The target is the SACPA operon antiterminator from Bacillota, possibly just one domain of it.

Target sequence: MEECRIIKVLNNNVILVDSECIQYILVGKGIGFGKKSGEIIKDFSGIESKFISLQGLDINASLQFTNNLDPKIAELTKDILKIISEEFSRPLNPNVHVNLIDHIQFTVKRLKSGMILENPFLTETKLLYPKEYAVAEKAVEILSKGLNMHFPDAEIGFITLHICGGLNEKSKKDALENAQLINTILNFVSKKLNITLDPHSFEYKGFVNHLRGVLNRIKNNKILKNNLLTELKKRNIIEYKIAYDVSKIIENVLQISVPEDEIGYITIHIMKLNSIVNC

Starting minibinder sequence: MVKVVVEDKNGDIEVVSVEEDEDGDVVLELDDDGDFTILGVISSRPGSLVKDIKREDKNRARIRLKFVR

The predicted pose of the binder on its target:
């Protein structure tokens, strides 16, 4: 075990430490006695048990986590957390360590029992969070190899959301809500235009990327002016009405106002989608 | 809490917030004389996924959730 920095002494026998951007709970008789935050530990001879950080869990959940921890999964998750830290070059939220291990342990249990989950938001998740998704792909490769198991692509999406919760100021809740919202909008637009949207098309990806921009701007109270709004209304009334309904979906789900100029840009993207010849 | 995006018989869009019941299901019930189409289900609970949606009546649907930790 490499050098550790004490984050907090929980009691005489339990300390929270940081080693290589991973937080651990160390347990051993007297290991916390006379220690203080910021102190470097080099002698690990008194450590009886080592656990990934339980910060953010209550005492009962921490005990259940400790009792059910799979050492192999903990080892593999350590490798995954290292890749996350290297890729994003920023401190991880301490809770991501425990939450990710917990998620992976339940995933392995589900897969061993033959429970294969669908992820209906997988494409939207990949388009909304491409960097996190790429890291999740690497994580799944590590898990598949280390556990000699097949992980369906749906699991990449679930791990992507965990990474989002650990890296971005957005919560895991926000990442999931955004993916579900975008999927709902795409289904609505597909229905109203009576077309099948190809997730691999430039028009589809462009629309999703634009909607991501809309969500970011309205959440940060930024305005993107649209000097063509009046003309768009006049010449593209069908696409404008669909865009208006899209804006209402966004407003009612997020409880945030969508400026009229944004409806103009959404209209332009719907026009592009409507121009595609369905085969 | 779960938000359900619906389109009523008139084509009007509504977002309905519904609490999960004792079994973890979401029962969506609109006005007795209304019909509706579910466009999407948006859960704020991390790890929640829609398992299935069963229409129980013209104005009532049961959305079964599963929890993926």
């Amino acid at each position: 075990m490499e050098e550790c920095r004490i984050i907090k002494v929980l009691n005489n026998n339990v300390i929270l430490v940081d080693s290589e951007c991973i937080q651990y709970i160390l347990v051993g008789k007297g290991i916390g006695f006379g220690k203080k935050s910021g102190e470097i530990i080099k002698d690990f001879s008194g450590i009886e048990s080592k656990f990934i950080s339980l910060q953010g869990l209550d005492i009962n959940a921490s005990l259940q986590f400790t009792n059910n921890l799979d050492p192999k999964i903990a080892e593999l998750t350590k490798d995954i957390l290292k890749i996350i830290s290297e890729e994003f070059s920023r401190p991880l939220n301490p809770n991501v360590h425990v939450n990710l291990i917990d998620h992976i342990q339940f995933t392995v249990k589900r897969l061993k029992s033959g429970m294969i989950l669908e992820n209906p938001f997988l494409t939207e998740t990949k388009l909304l969070y491409p960097k996190e998704y790429a890291v999740a792909e690497k994580a799944v490769e590590i898990l598949s190899k280390g556990l000699n198991m097949h992980f369906p692509d749906a699991e990449i999406g679930f791990i992507t959301l965990h990474i989002c919760g650990g890296l971005n100021e957005k919560s895991k809740k926000d990442a999931l809500e955004n993916a579900q919202l975008i999927n709902t909008i795409l289904n609505f637009v597909s229905k109203k235009l009576n077309i099948t949207l190809d997730p691999h098309s430039f028009e589809y990806k462009g629309f999703v990327n634009h909607l991501r921009g809309v969500l970011n701007r309205i959440k940060n109270n930024k305005i993107l002016k649209n000097n063509l709004l009046t003309e768009l209304k006049k010449r593209n009334i069908i696409e404008y009405k669909i865009a208006y309904d899209v804006s209402k979906i966004i407003e009612n789900v997020l409880q945030i106002s969508v400026p009229e100029d944004e409806i103009g840009y959404i209209t332009i993207h719907i026009m592009k989608l409507n121009s595609i010849v369905n085969c | 809490m779960v938000k359900v995006v619906v389109e009523d018989k008139n084509g009007d869009i509504e977002v309905v917030s519904v609490e999960e019941d004792e079994d973890g299901d979401v029962v969506l019930e609109l006005d007795d004389d209304g019909d509706f189409t579910i466009l999407g289900v948006i859960s704020s609970r991390p790890g929640s996924l829609v398992k299935d949606i069963k229409r129980e009546d013209k104005n009532r649907a049961r959305i079964r959730l599963k929890f993926v930790r």

The structures here are all computed models, so every effect on binding is a prediction, not a measurement.

The first mutant was V5L+R69F. Binder V5 lay against target T184 and I249, while R69 made a salt bridge with target D102, a backbone hydrogen bond to H103 and a contact with F106. The predicted effect was strongly negative, with no reliable binding pose. Phenylalanine cannot pair with D102, and leucine may have crowded position 5, but either replacement could have been responsible.

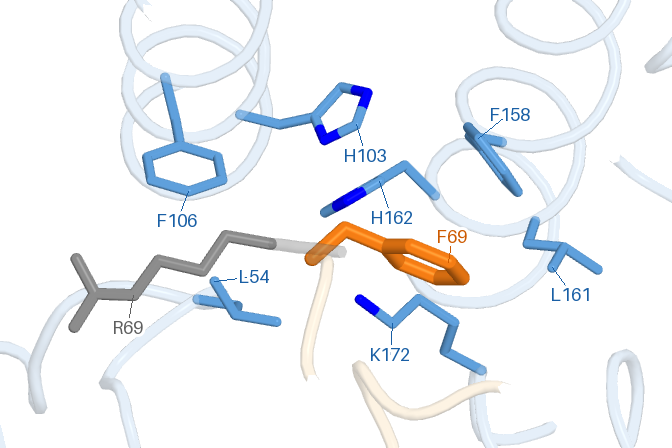
R69F near target H103, F106 and F158, with the old side chain in gray, the new one in orange and target residues in blue. The close-ups each come from a single predicted structure, whose polar contacts are dashed; the description keeps to bonds found in a majority of the models.

In T37W+G40E, the original binder residues only grazed the target, T37 at K191 and G40 at T184. This pair was predicted to be highly deleterious, and the model could not place the binder with confidence. Both replacements added bulk to one strand, perhaps more than it had room for.

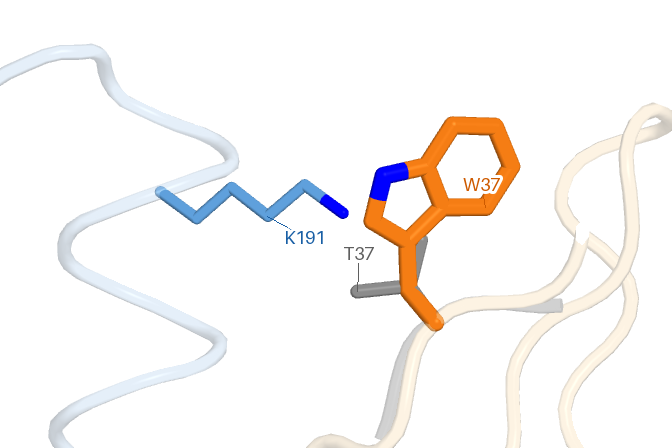
T37W beside target K191, overlaid on the parent's pose.

V5R changed only the valine resting on target T184 and I249. Its predicted effect was strongly negative. No dependable pose emerged, plausibly because a long, charged side chain suited this largely nonpolar patch poorly.

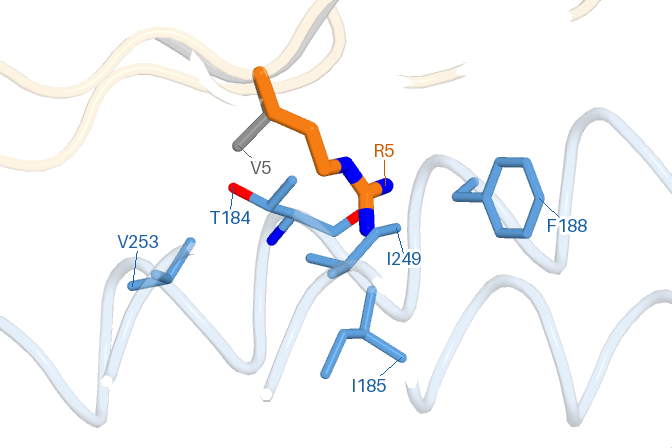
V5R overlaid on the parent's pose, among target T184, I185, F188, I249 and V253.

S43D altered a binder loop residue that had a backbone hydrogen bond to target Q180. It was predicted to be beneficial and became the parent sequence. D43 kept that bond, and the differences appeared nearby: binder L39 gained a backbone hydrogen bond to target N187, binder S44 met target K173, and binder I42 left target E177 and L181. Aspartate may have favored a slightly different loop shape.

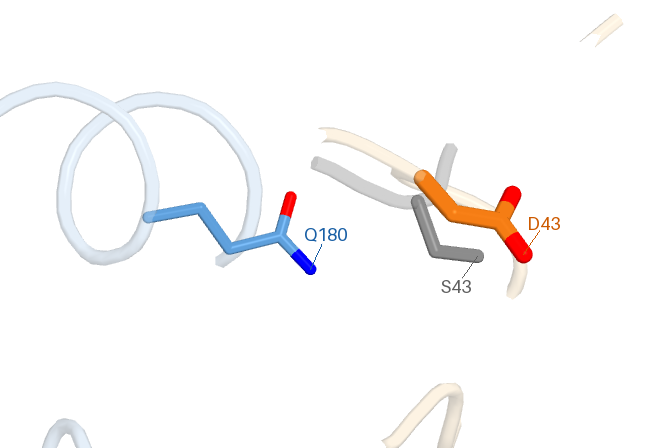
S43D next to target Q180.

Next came P46L, at a loop proline that just brushed target K172. The predicted effect was neutral, so the parent sequence stayed. Leucine reached target L161, H162 and K172, and binder K3 paired with target E177. However, binder L49 and V68 both lost target F158, and the bond to N187 disappeared, so gains and losses may have cancelled.

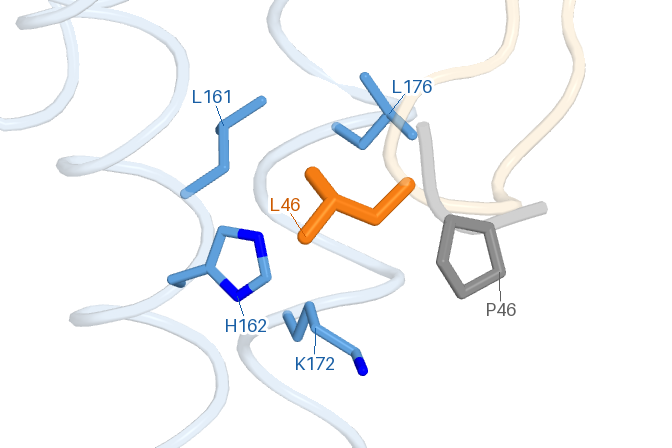
P46L with target L161, H162, K172 and L176.

L49F enlarged a binder leucine that sat against target P120, F121 and F158. This replacement was predicted to be deleterious and was dropped. The ring kept all three partners and added target L176, so the contacts did not explain the result.

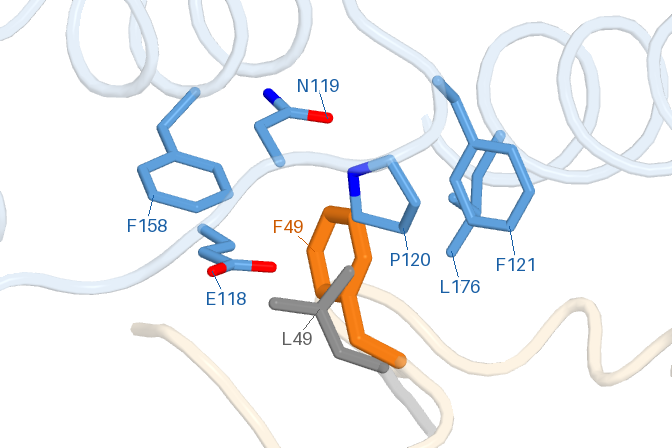
L49F near target P120, F121, F158 and L176.

T37E+L39V involved two residues on one binder strand. In the parent sequence, T37 hydrogen-bonded to target K191, and L39 touched F188 and made its backbone bond to N187. The predicted effect was positive, and both replacements were carried forward. E37 formed a salt bridge with K191, which binder E7 gave up, while V39 kept F188 without the N187 bond. The new charge pair may have helped, as may valine's preference for strands, but neither was tested alone.

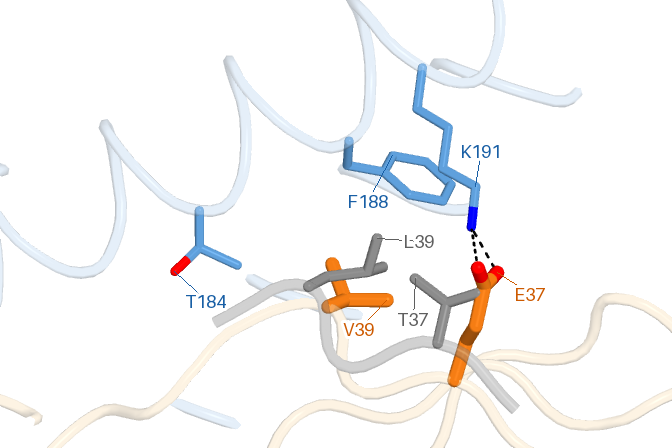
T37E and L39V facing target T184, F188 and K191.

In E14K+S44T, binder E14 had no lasting contact with the target, and S44 leaned on target K173. The pair was predicted to be beneficial and joined the parent sequence. K14 also stayed clear of the target, whereas T44 touched both K173 and E177. Elsewhere, binder I13 picked up target K248 and I249. Threonine's extra methyl group could have improved the fit, though an indirect effect of K14 was also possible.

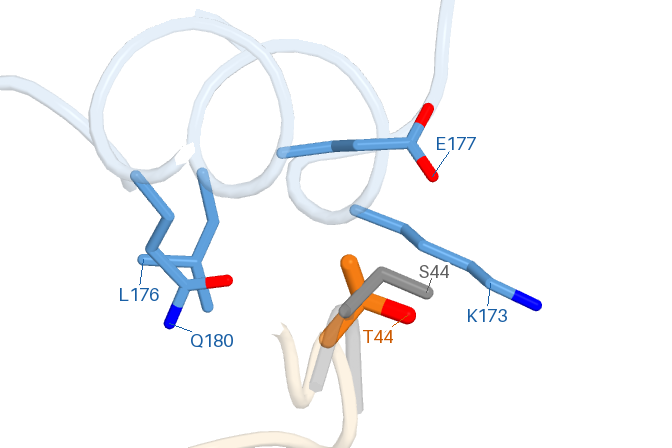
S44T among target K173, L176, E177 and Q180.

T44D then replaced that threonine, which lay against target K173 and E177. The predicted effect was negative, and T44 was retained. Aspartate still touched K173 but brought its negative charge close to E177, suggesting that repulsion outweighed any attraction to the lysine.

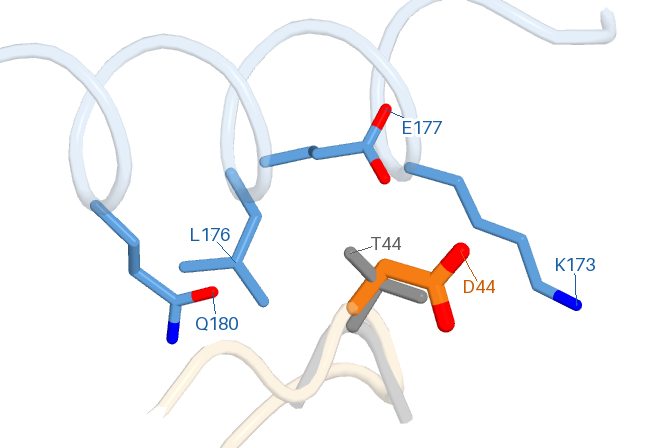
T44D with target K173, L176, E177 and Q180.

E37A+L49Q changed the binder glutamate paired with target K191 and the leucine contacting target F158. This mutant was predicted to be severely deleterious, and it yielded no trustworthy pose. It removed a salt bridge and put a polar amide against an aromatic surface, either of which might have been costly.

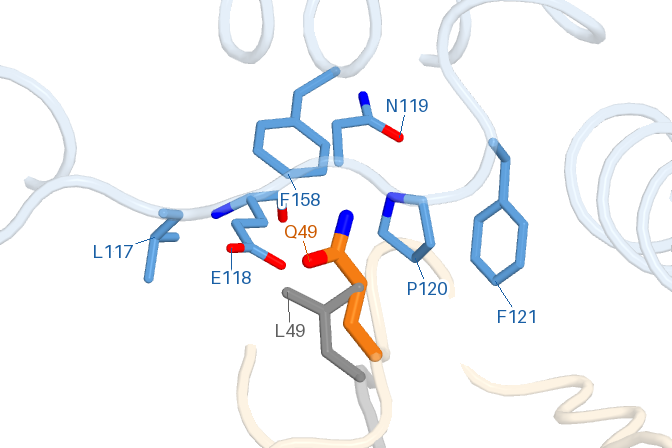
L49Q overlaid on the parent's pose, near target L117, P120, F121 and F158.

L49F+L65F revisited the leucine on target F158, together with binder L65, which made no persistent target contact. The predicted effect was positive, making this the new parent sequence. F49 contacted target L117 as well as F158, binder T44 gained target L176, and F65 remained off the interface. Since L49F alone had been unfavorable in an earlier parent, its value may have depended on F65 or on the replacements adopted in between. F65 might also have supplied the benefit itself, through the binder's fold.

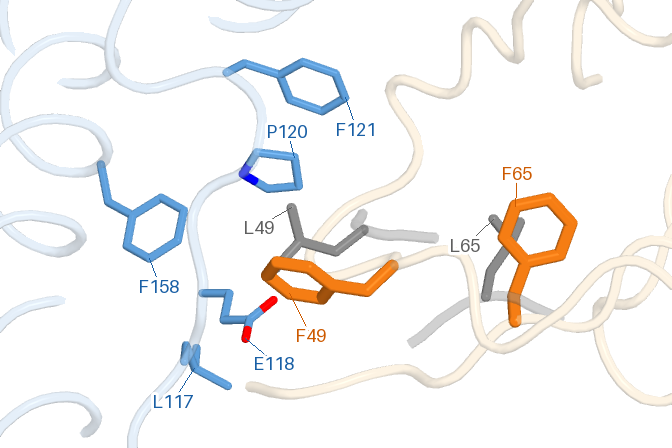
L49F and L65F, shown with target L117, P120, F121 and F158.

In I13R+T44E, binder I13 had been nestled among target F188, D245, K248 and I249, and T44 against K173, L176 and E177. A large negative effect was predicted, and no convincing pose was found. Arginine introduced charge into a partly hydrophobic site, and glutamate may have repelled E177 as aspartate apparently did. Their contributions could not be separated.

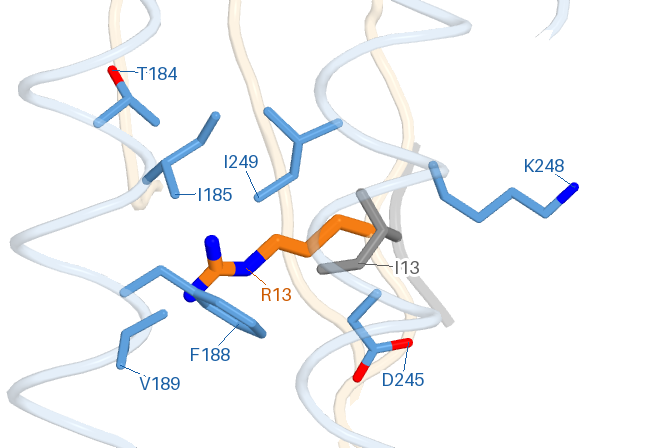
I13R overlaid on the parent's pose, surrounded by target F188, D245, K248 and I249.

K3T+R69A targeted both ends of the binder. K3 formed a salt bridge with target E177 and a hydrogen bond to the backbone of V253. R69 paired with target D102, lay against F106 and made a backbone hydrogen bond to R110. The combination was predicted to be strongly deleterious. T3 hardly reached V253 and A69 kept only F106, so losing both salt bridges and both hydrogen bonds was the likely cause.

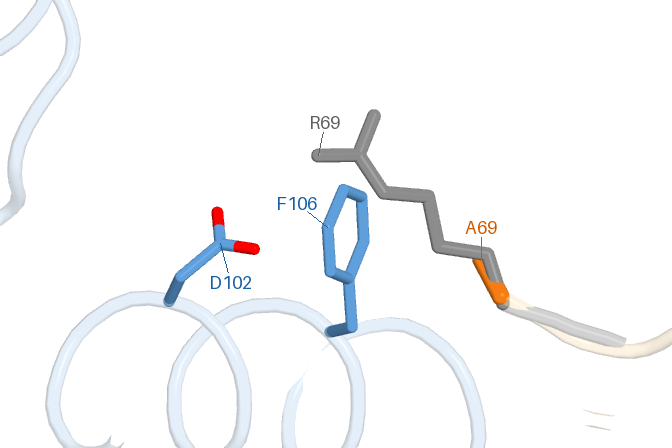
R69A beside target D102 and F106.

D43T replaced the binder aspartate that had a backbone hydrogen bond to target Q180. The predicted effect was sharply negative, and the parent sequence was kept. That bond survived, but binder T44 lost target L176, binder F49 lost target L117, and binder I42 returned to target E177 and L181. Serine, aspartate and threonine all made the Q180 bond, so aspartate's advantage probably lay in how it positioned the loop.

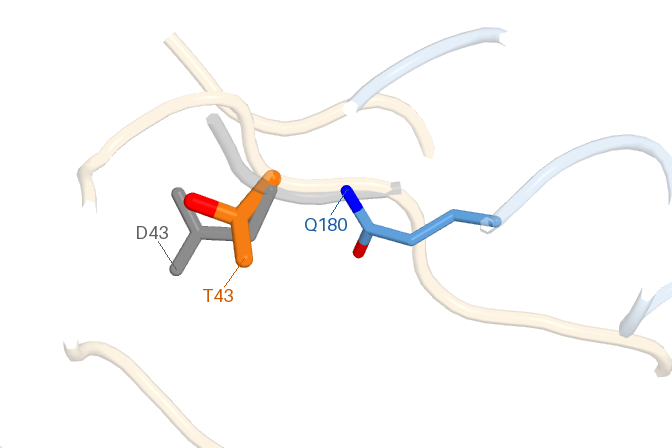
D43T next to target Q180.

The best design overall was the L49F+L65F mutant, which carried E14K+T37E+L39V+S43D+S44T+L49F+L65F relative to the start. It was predicted to be far better than the starting binder, with a confidently modeled interface.

Final sequence: MVKVVVEDKNGDIKVVSVEEDEDGDVVLELDDDGDFEIVGVIDTRPGSFVKDIKREDKNRARIRFKFVR

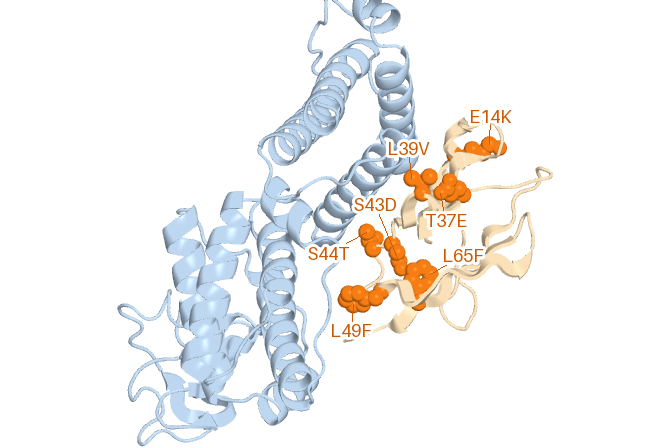
The final complex, with the target in pale blue, the binder in pale orange and side chains that differ from the start as orange spheres.

For this target, the predictions favored nonpolar binder residues over the helical patch around target T184, F188, I249 and V253, supplied by V5, I13, V15, V39 and I42. A second hydrophobic patch, target L117 and F158, took leucine or phenylalanine at binder position 49, depending on the background, with V68 alongside. Around these patches, the best model had complementary charges: binder K3 with target E177, E7 with K192, E37 with K191 and R69 with D102. In the binder's loop, the predictions favored aspartate at 43 and a small, uncharged residue such as threonine at 44.

The clearest things to avoid were arginine at binder position 5, threonine at 43 and an acidic residue at 44. Mutants that added bulk at 37 and 40, made 13 or 49 polar, or removed the charges at 3 and 69 were also predicted to fare badly, although that evidence came only from paired replacements.